The target was a BTB domain-containing protein from Gigasporaceae.

Target sequence: MSTKSLPPIQPIPDLQSSSTISNNCHKSNNIPDNYALHYLRSVGHEHFNNKETATVELQLEGFPNDPFYIHREYLVIQSTYFRDLFQNLKQSDLVIIEVPSPETFSDVLEWLYTGNSDKFYDSMTEYNWHEIWENVEFLGLGIEAKTVCMAFYQEVIDV

Starting binder sequence: LRALSRAEREELYGELLREMIEEVRRVRAATGSPEAVERVIERYGPRFRELRDRIRAINRAAQ

A model of the two together, with the target as the first chain:
Amino acid sequence: MSTKSLPPIQPIPDLQSSSTISNNCHKSNNIPDNYALHYLRSVGHEHFNNKETATVELQLEGFPNDPFYIHREYLVIQSTYFRDLFQNLKQSDLVIIEVPSPETFSDVLEWLYTGNSDKFYDSMTEYNWHEIWENVEFLGLGIEAKTVCMAFYQEVIDV
Amino acid sequence: LRALSRAEREELYGELLREMIEEVRRVRAATGSPEAVERVIERYGPRFRELRDRIRAINRAAQ
Repeated sequence: MSTKSLPPIQPIPDLQSSSTISNNCHKSNNIPDNYALHYLRSVGHEHFNNKETATVELQLEGFPNDPFYIHREYLVIQSTYFRDLFQNLKQSDLVIIEVPSPETFSDVLEWLYTGNSDKFYDSMTEYNWHEIWENVEFLGLGIEAKTVCMAFYQEVIDV
Repeated sequence: LRALSRAEREELYGELLREMIEEVRRVRAATGSPEAVERVIERYGPRFRELRDRIRAINRAAQ
């Protein structure tokens, strides 16, 4: 916390379009580089929903007046849904999607930016855990997010 | 036909989630491999999607 300013998000070439793509042959899903994800999350709380630095406006269907301001890098590195989506929408500045639980989407999105699993866990309740799980599954998030959800279920629901 | 209540939906998801968690525990104990655990979780994805779709169909039919 001693550093007072952080630079804007610099593009990380996670989608290596060069001739080195052969490194992805051993596995069908491109597991994110932990180094790149660590860097993104180190500045994520400053960029989460920050209209000044975001490059895409994301709207949930049915909620056009409550947009999210997002950065492709945070989403494609962690979500197979967004990886596929942005592969097909490379030039779009506005994206509209439908998710299983619009009401809990913001909590999942914030976690993608920060990796703050304690805050993500604390956003879950007896009444919304299955909706959060549906969003996690729909977005194709990895074991890290699912482990937080499983911990909540085991500690709060399945007692 | 009637719609599934929130409690009934939670129970169905809980049963499937408990099944997956038990399998994750067994695979982690047997292999110690994070990649093997990930494959278990990925195998359950279609089952969660099918459950969601079935619940939605039941609820639509009850309208």

All structures and binding effects described here were computed rather than measured.

## Positions 6 and 45

The variant combining arginine 6 to leucine with glycine 45 to lysine was predicted to be a weaker binder than the starting design. Arg6, in the binder's first helix, had rested against target Tyr127, while Gly45, in the second, had grazed target Glu137. The variant could not be placed reliably on the target, so neither substitution could be singled out. The starting design remained the template, the best design so far and the basis for the next variant.

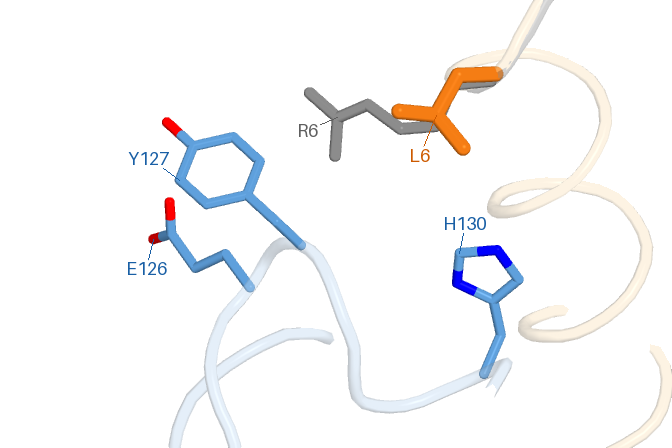
Arginine 6 (gray) to leucine (orange), overlaid on the template's pose, with target Glu126, Tyr127 and His130 in blue. Here and below, any dashes link polar atoms that lie close in one sampled model; some don't hold up in repeat predictions, and the text doesn't count them.

## Positions 17, 41 and 52

Carrying leucine 17 to phenylalanine, isoleucine 41 to phenylalanine and arginine 52 to tyrosine, the modelled complex appeared more stable than the template's. On the first helix, Phe17 kept the leucine's contacts with target Trp129, Trp133 and Tyr153 and added Met150. On the second, Phe41 extended beyond target Ile143 and Lys146 to Trp133 and Met150, and Tyr52 settled against target Pro100, which the arginine had only brushed.

The rings probably filled this largely hydrophobic surface better, outweighing the loss of binder Arg18's salt bridge to target Asp158 and binder Met20's contact with target Met150. All three substitutions entered the template.

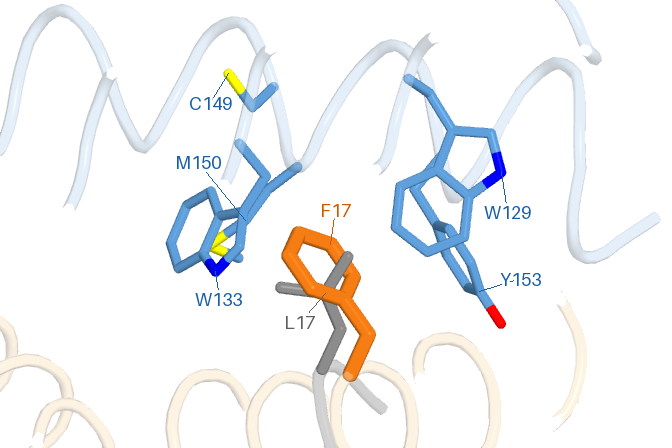
Leucine 17 to phenylalanine, with target Trp129, Trp133, Met150 and Tyr153.

## Positions 13, 38 and 41

With tyrosine 13 to valine, glutamate 38 to methionine and phenylalanine 41 to tryptophan present, the binder's hold was predicted to loosen greatly. Tyr13 had lain against target His130, Glu38 against target Ile143, and Phe41 among target Trp133, Ile143, Lys146 and Met150. Tryptophan may have been too bulky there, but no dependable structure emerged to distinguish the three effects. The template was kept.

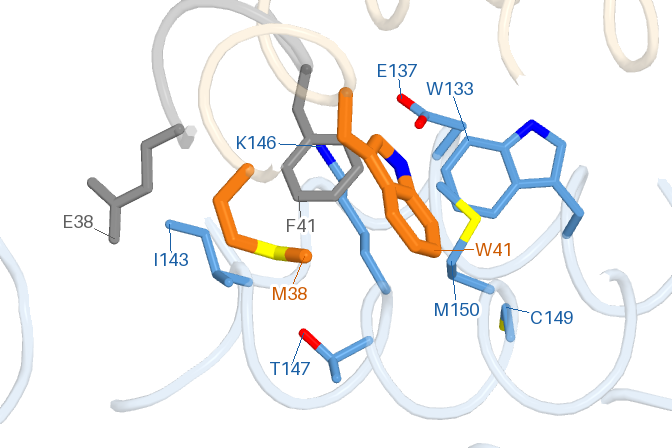
Phenylalanine 41 to tryptophan and glutamate 38 to methionine, with target Trp133, Ile143, Lys146 and Met150.

## Positions 18 and 38

With the template as the baseline, arginine 18 to histidine together with glutamate 38 to tyrosine sharply lowered predicted affinity. Arg18 had packed against and hydrogen-bonded to target Tyr153. The shorter histidine might not reach it, and a tyrosine at 38 might crowd target Ile143, although the variant's position was too uncertain to tell. Both were discarded.

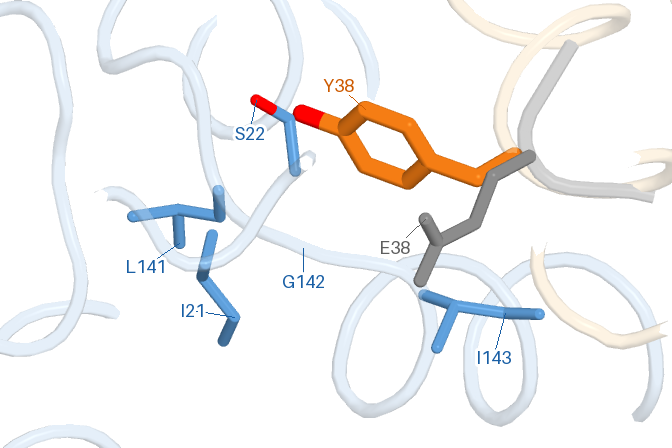
Glutamate 38 to tyrosine, with target Leu141, Gly142 and Ile143.

## Position 14

Predicted binding after glycine 14 to alanine was worse than that of the template. Gly14, in the first helix, had only skimmed target Trp129 and Tyr153. The new methyl group packed against Trp129, and binder Glu10 gained packing and a hydrogen bond with the same tryptophan. These added contacts did not explain the decline; possibly the helix needed glycine to approach closely. Glycine was retained.

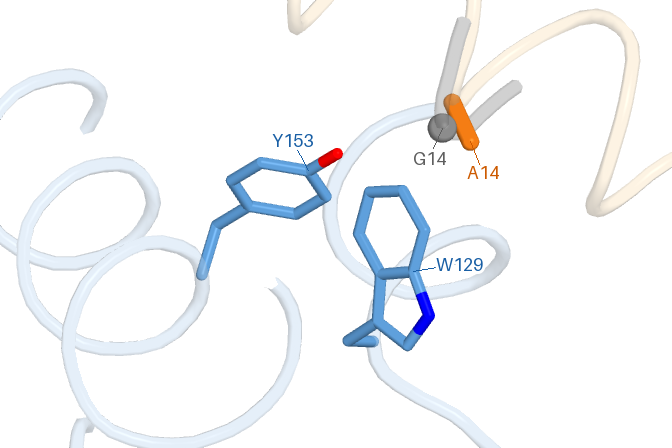
Glycine 14 to alanine, with target Trp129 and Tyr153.

## Position 13

The tyrosine 13 to glutamate variant, set against the template, was a weaker predicted binder. Glu13 still touched target His130, but it brought a negative charge close to target Glu134, and binder Tyr52 lost its contact with target Pro100. Repulsion between the carboxylates was a plausible cause, and the tyrosine stayed.

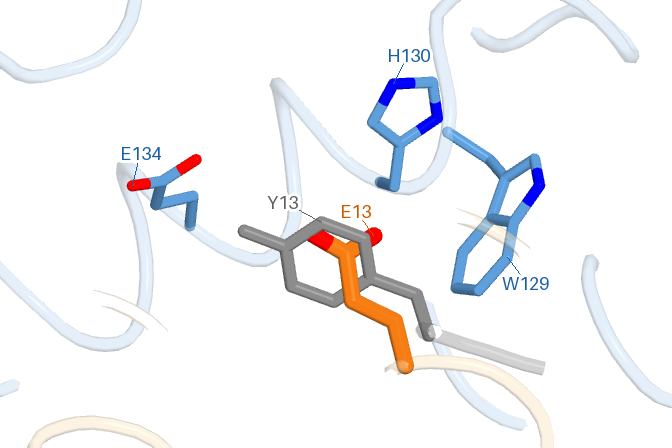
Tyrosine 13 to glutamate, with target Trp129, His130 and Glu134.

## Positions 9, 25 and 48

With arginine 9 to isoleucine, arginine 25 to tyrosine and phenylalanine 48 to valine, the computed complex appeared far less stable than the template's. The first-helix arginines had made only glancing contact with target His130 and Gln154, respectively, whereas Phe48, on the second helix, had packed against target Trp133. Losing that ring was a reasonable suspect, though it was not tested alone and the variant had no well-defined binding mode. None of the three was kept.

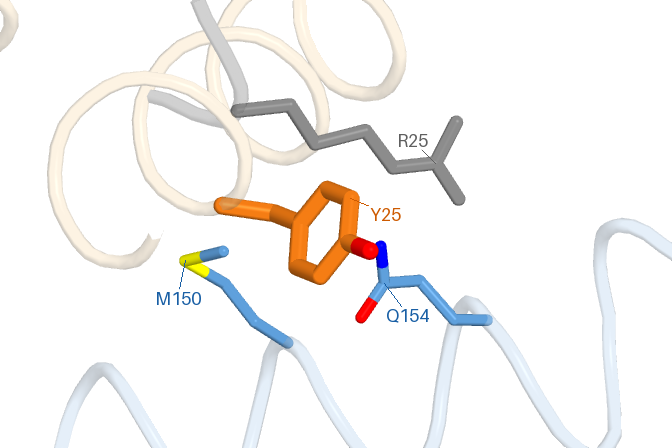
Arginine 25 to tyrosine, overlaid on the template's pose, with target Met150 and Gln154.

## Position 24

Changing valine 24 to serine was expected to loosen the binder's hold severely. Val24, in the first helix, had rested on target Met150, and the serine variant found no convincing position on the target. A small hydroxyl-bearing side chain was presumably a poor partner for the nonpolar methionine. The template kept its valine.

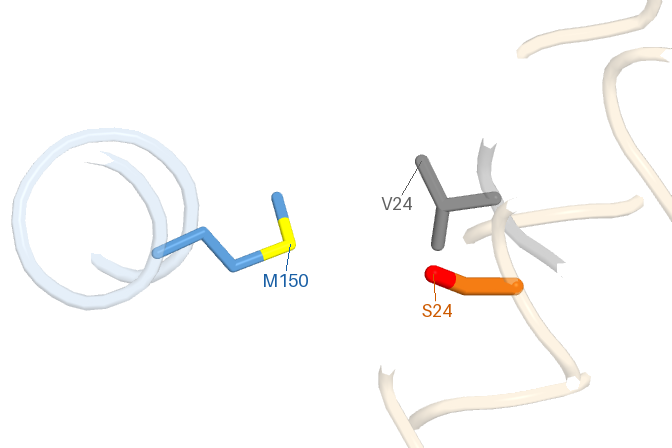
Valine 24 to serine, with target Met150.

## Positions 10, 14 and 17

Relative to the template, glutamate 10 to arginine, glycine 14 to arginine and phenylalanine 17 to glutamate together lowered computed affinity drastically. These successive turns of the first helix had faced target His130, Trp129 and Tyr153, with Phe17 also reaching Trp133 and Met150. No reliable complex was obtained. A long side chain in place of glycine and a charge in a hydrophobic site could each have been disruptive, and the variant was dropped.

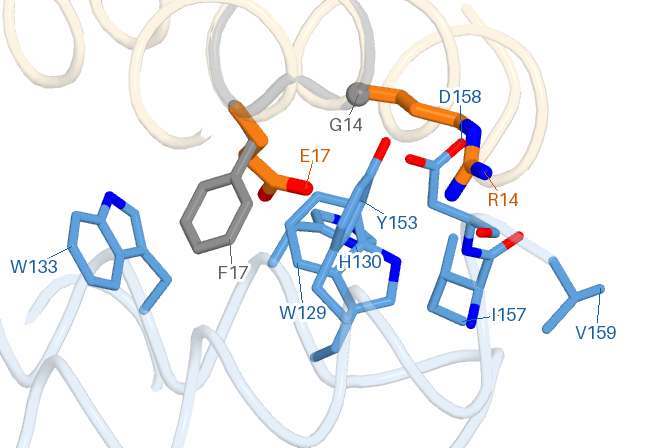
Phenylalanine 17 to glutamate and glycine 14 to arginine, overlaid on the template's pose, with target Trp129, His130, Trp133 and Tyr153.

## Positions 13 and 41

After tyrosine 13 to leucine and phenylalanine 41 to valine, modelled binding was far worse than that of the template. Both exchanged a ring for a smaller aliphatic group, probably thinning the packing against target His130 and around target Ile143 and Met150. The new contacts could not be established, and the template was unchanged.

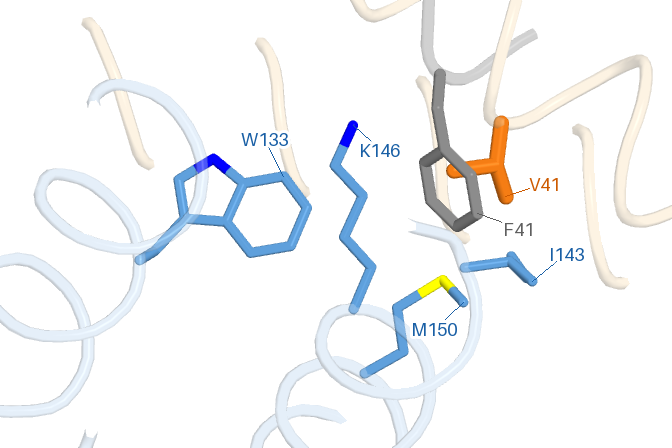
Phenylalanine 41 to valine, with target Trp133, Ile143, Lys146 and Met150.

## Positions 18 and 45

The variant pairing arginine 18 to lysine with glycine 45 to aspartate was predicted to be a far stronger binder than the template. Lys18 exchanged the arginine's contacts with target Tyr153 for a salt bridge to target Asp158. Asp45 formed a salt bridge to target Lys146, despite lying near the like-charged target Glu137 that glycine had grazed. Elsewhere, binder Glu10 gained packing and a hydrogen bond with target Trp129, and binder Tyr13 reached target Trp133.

Charge pairs flanking the hydrophobic contacts probably accounted for the gain, though the share of each substitution was unknown. Both were carried into the template.

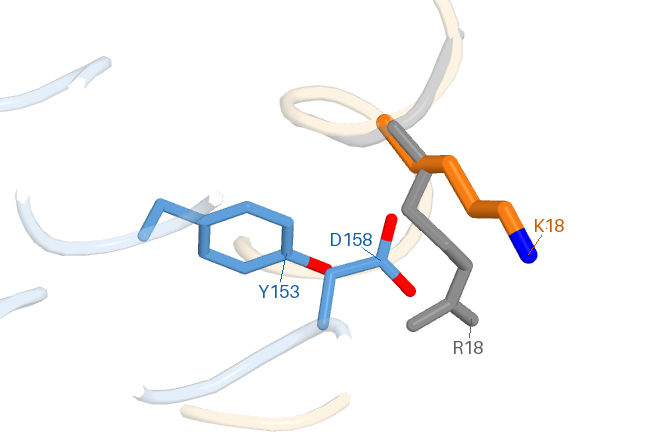
Arginine 18 to lysine, with target Tyr153 and Asp158.

## Position 56

Carrying arginine 56 to glutamate, the predicted complex appeared less stable than the new template's. Arg56, late in the second helix, had formed a salt bridge with Glu98 in a target loop, whereas Glu56 made no lasting contact. Reversing the charge most likely removed a useful attraction, and arginine was retained.

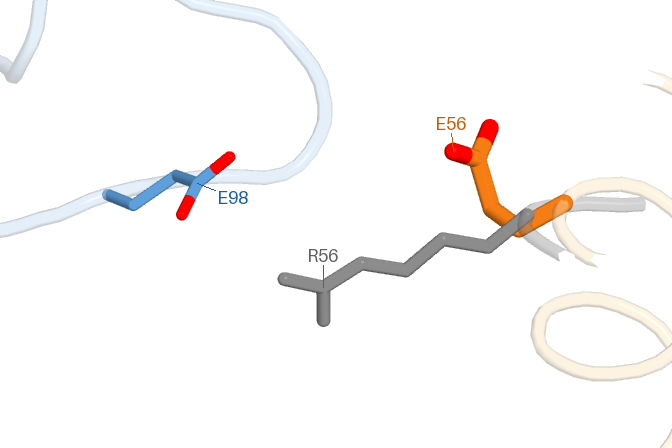
Arginine 56 to glutamate, with target Glu98.

## Positions 24, 34 and 52

With valine 24 to methionine, proline 34 to leucine and tyrosine 52 to isoleucine in place, the binder's hold was predicted to slacken greatly. Val24 and Tyr52 had lain against target Met150 and Pro100, respectively, while Pro34, early in the second helix, had scarcely reached target Ile143. Without a trustworthy structure for the variant, the contacts could not identify the cause. The template stood.

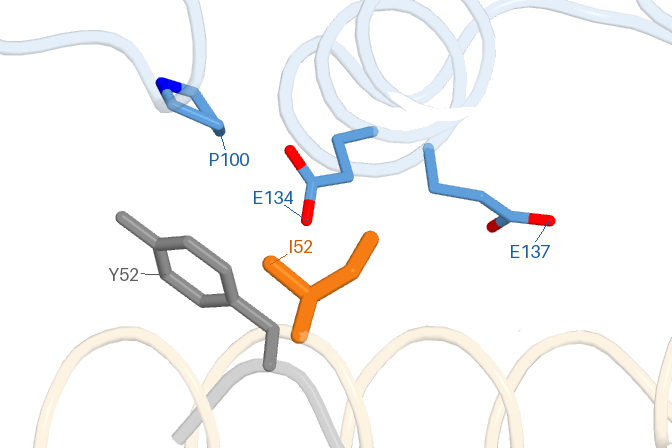
Tyrosine 52 to isoleucine, with target Pro100, Glu134 and Glu137.

## Position 17

Against the template, reverting phenylalanine 17 to leucine lowered predicted affinity steeply. Leucine still met target Trp129, Trp133 and Tyr153 but no longer reached Cys149 or Met150, and a new contact between binder Arg6 and target His130 did not compensate. This isolated one of the aromatic substitutions adopted earlier and suggested that the site needed the ring's reach as well as its hydrophobicity. Phe17 stayed.

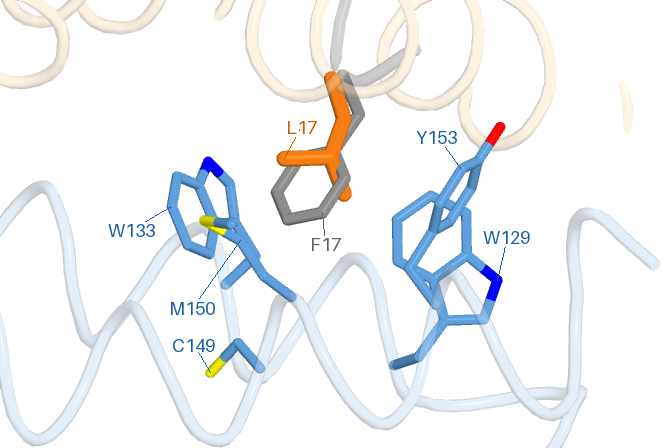
Phenylalanine 17 to leucine, with target Trp129, Trp133, Cys149, Met150 and Tyr153.

## Positions 6, 17 and 52

Computed binding after arginine 6 to lysine, phenylalanine 17 to proline and tyrosine 52 to arginine was much worse than that of the template. Arg6 had been peripheral, near target Tyr127 and His130, while Tyr52 had covered target Pro100. Proline removed the ring from the site around target Trp133 and, lacking a backbone amide hydrogen, may also have distorted the first helix. The variant's placement was unresolved, and it was set aside.

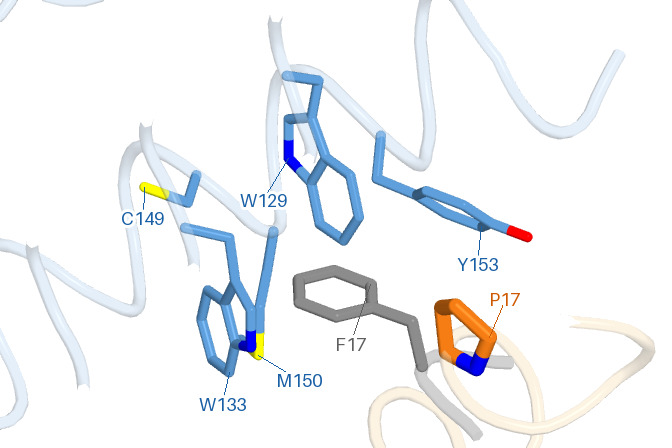
Phenylalanine 17 to proline, with target Trp129, Trp133, Met150 and Tyr153.

## Position 10

The glutamate 10 to alanine variant, set against the template, was a stronger predicted binder. Ala10 kept the contact with target His130 but gave up the glutamate's packing and hydrogen bond with target Trp129, so contacts alone did not explain the gain. Alanine may have stabilized the first helix or avoided the cost of partly burying a charge. The variant became the template.

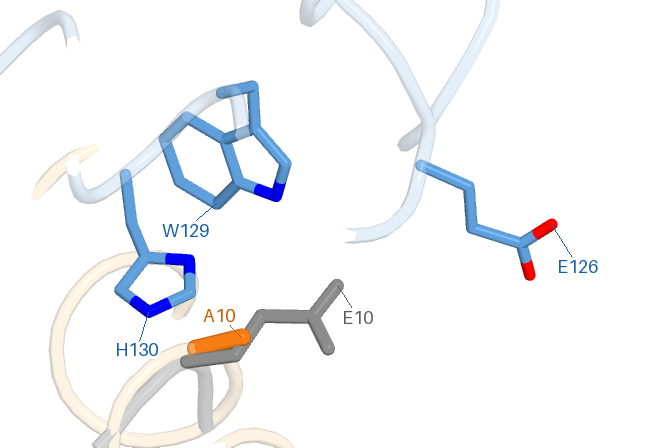
Glutamate 10 to alanine, with target Glu126, Trp129 and His130.

## Position 41

Bearing phenylalanine 41 to leucine, the modelled complex appeared much less stable than the template's. Phe41 had spanned target Ile143, Lys146 and Met150, and with leucine the binder could no longer be positioned with confidence. As at position 17, a smaller aliphatic side chain seemed unable to replace the flat ring. Phenylalanine was kept.

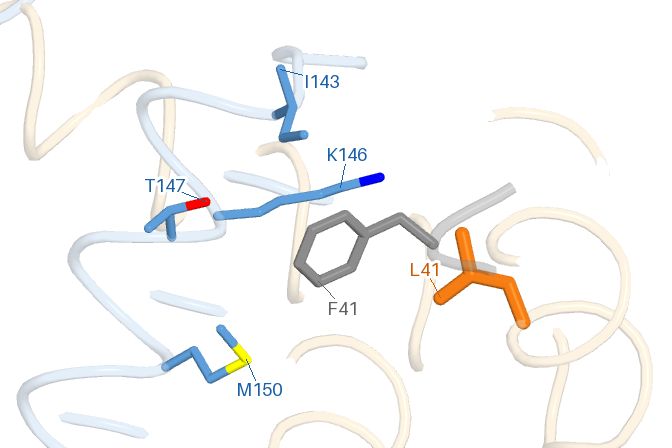
Phenylalanine 41 to leucine, overlaid on the template's pose, with target Ile143, Lys146, Thr147 and Met150.

## Positions 13, 28 and 52

With tyrosine 13 to arginine, arginine 28 to glutamine and tyrosine 52 to leucine, the binder's hold was expected to loosen greatly. Arg13 formed a hydrogen bond to target His130 and a salt bridge to target Glu134, but lost the tyrosine's packing against target Trp129 and Trp133. Gln28, on the first helix, lost marginal contacts with target Thr147 and Met150, while Leu52 preserved those with target Pro100 and Glu134. The lost aromatic packing may have outweighed the new polar bonds, although no substitution was isolated. The variant was not adopted.

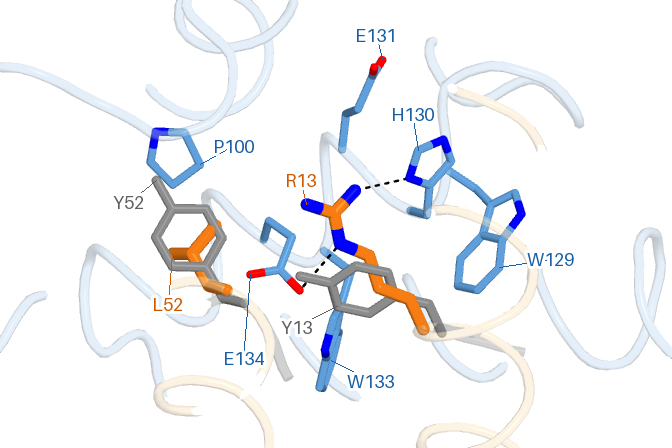
Tyrosine 13 to arginine and tyrosine 52 to leucine, with target Pro100, Trp129, His130, Trp133 and Glu134.

## The resulting design

The best design overall was the glutamate 10 to alanine variant, which also carried Phe17, Lys18, Phe41, Asp45 and Tyr52. It was predicted to bind far better than the starting design, with a confidently modelled interface.

Final binder sequence: LRALSRAERAELYGELFKEMIEEVRRVRAATGSPEAVERVFERYDPRFRELYDRIRAINRAAQ

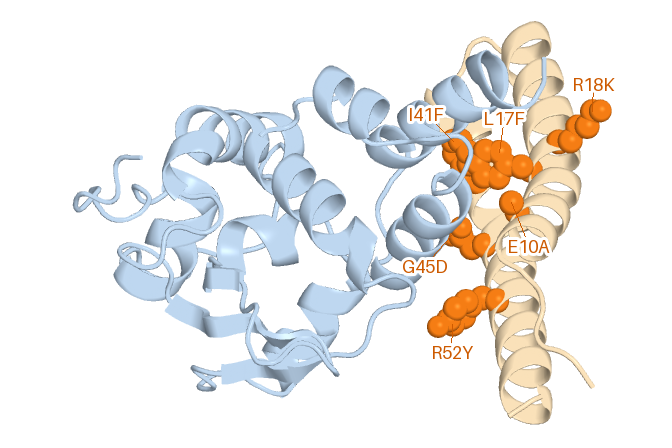
The whole final complex, with the target in pale blue, the binder in pale orange and the side chains that differ from the start as orange spheres.

The predictions favored an aromatic center facing the target's helices: Phe17 against Trp129, Trp133, Cys149 and Tyr153, and Phe41 against Ile143, Lys146 and Met150. Binder Tyr13 and Phe48 added rings around target Trp133, binder Ile21 and Val24 gave nonpolar cover to target Met150, and binder Tyr52 met target Pro100. Small residues were preferred at binder positions 10 and 14. Around this center, the favored charges were complementary, with binder Lys18, Asp45 and Arg56 paired to target Asp158, Lys146 and Glu98, respectively.

The predictions argued against shrinking either central phenylalanine to leucine, placing a polar serine at 24, enlarging Gly14, or putting acidic side chains at 13 and 56, where they would face the target's glutamates.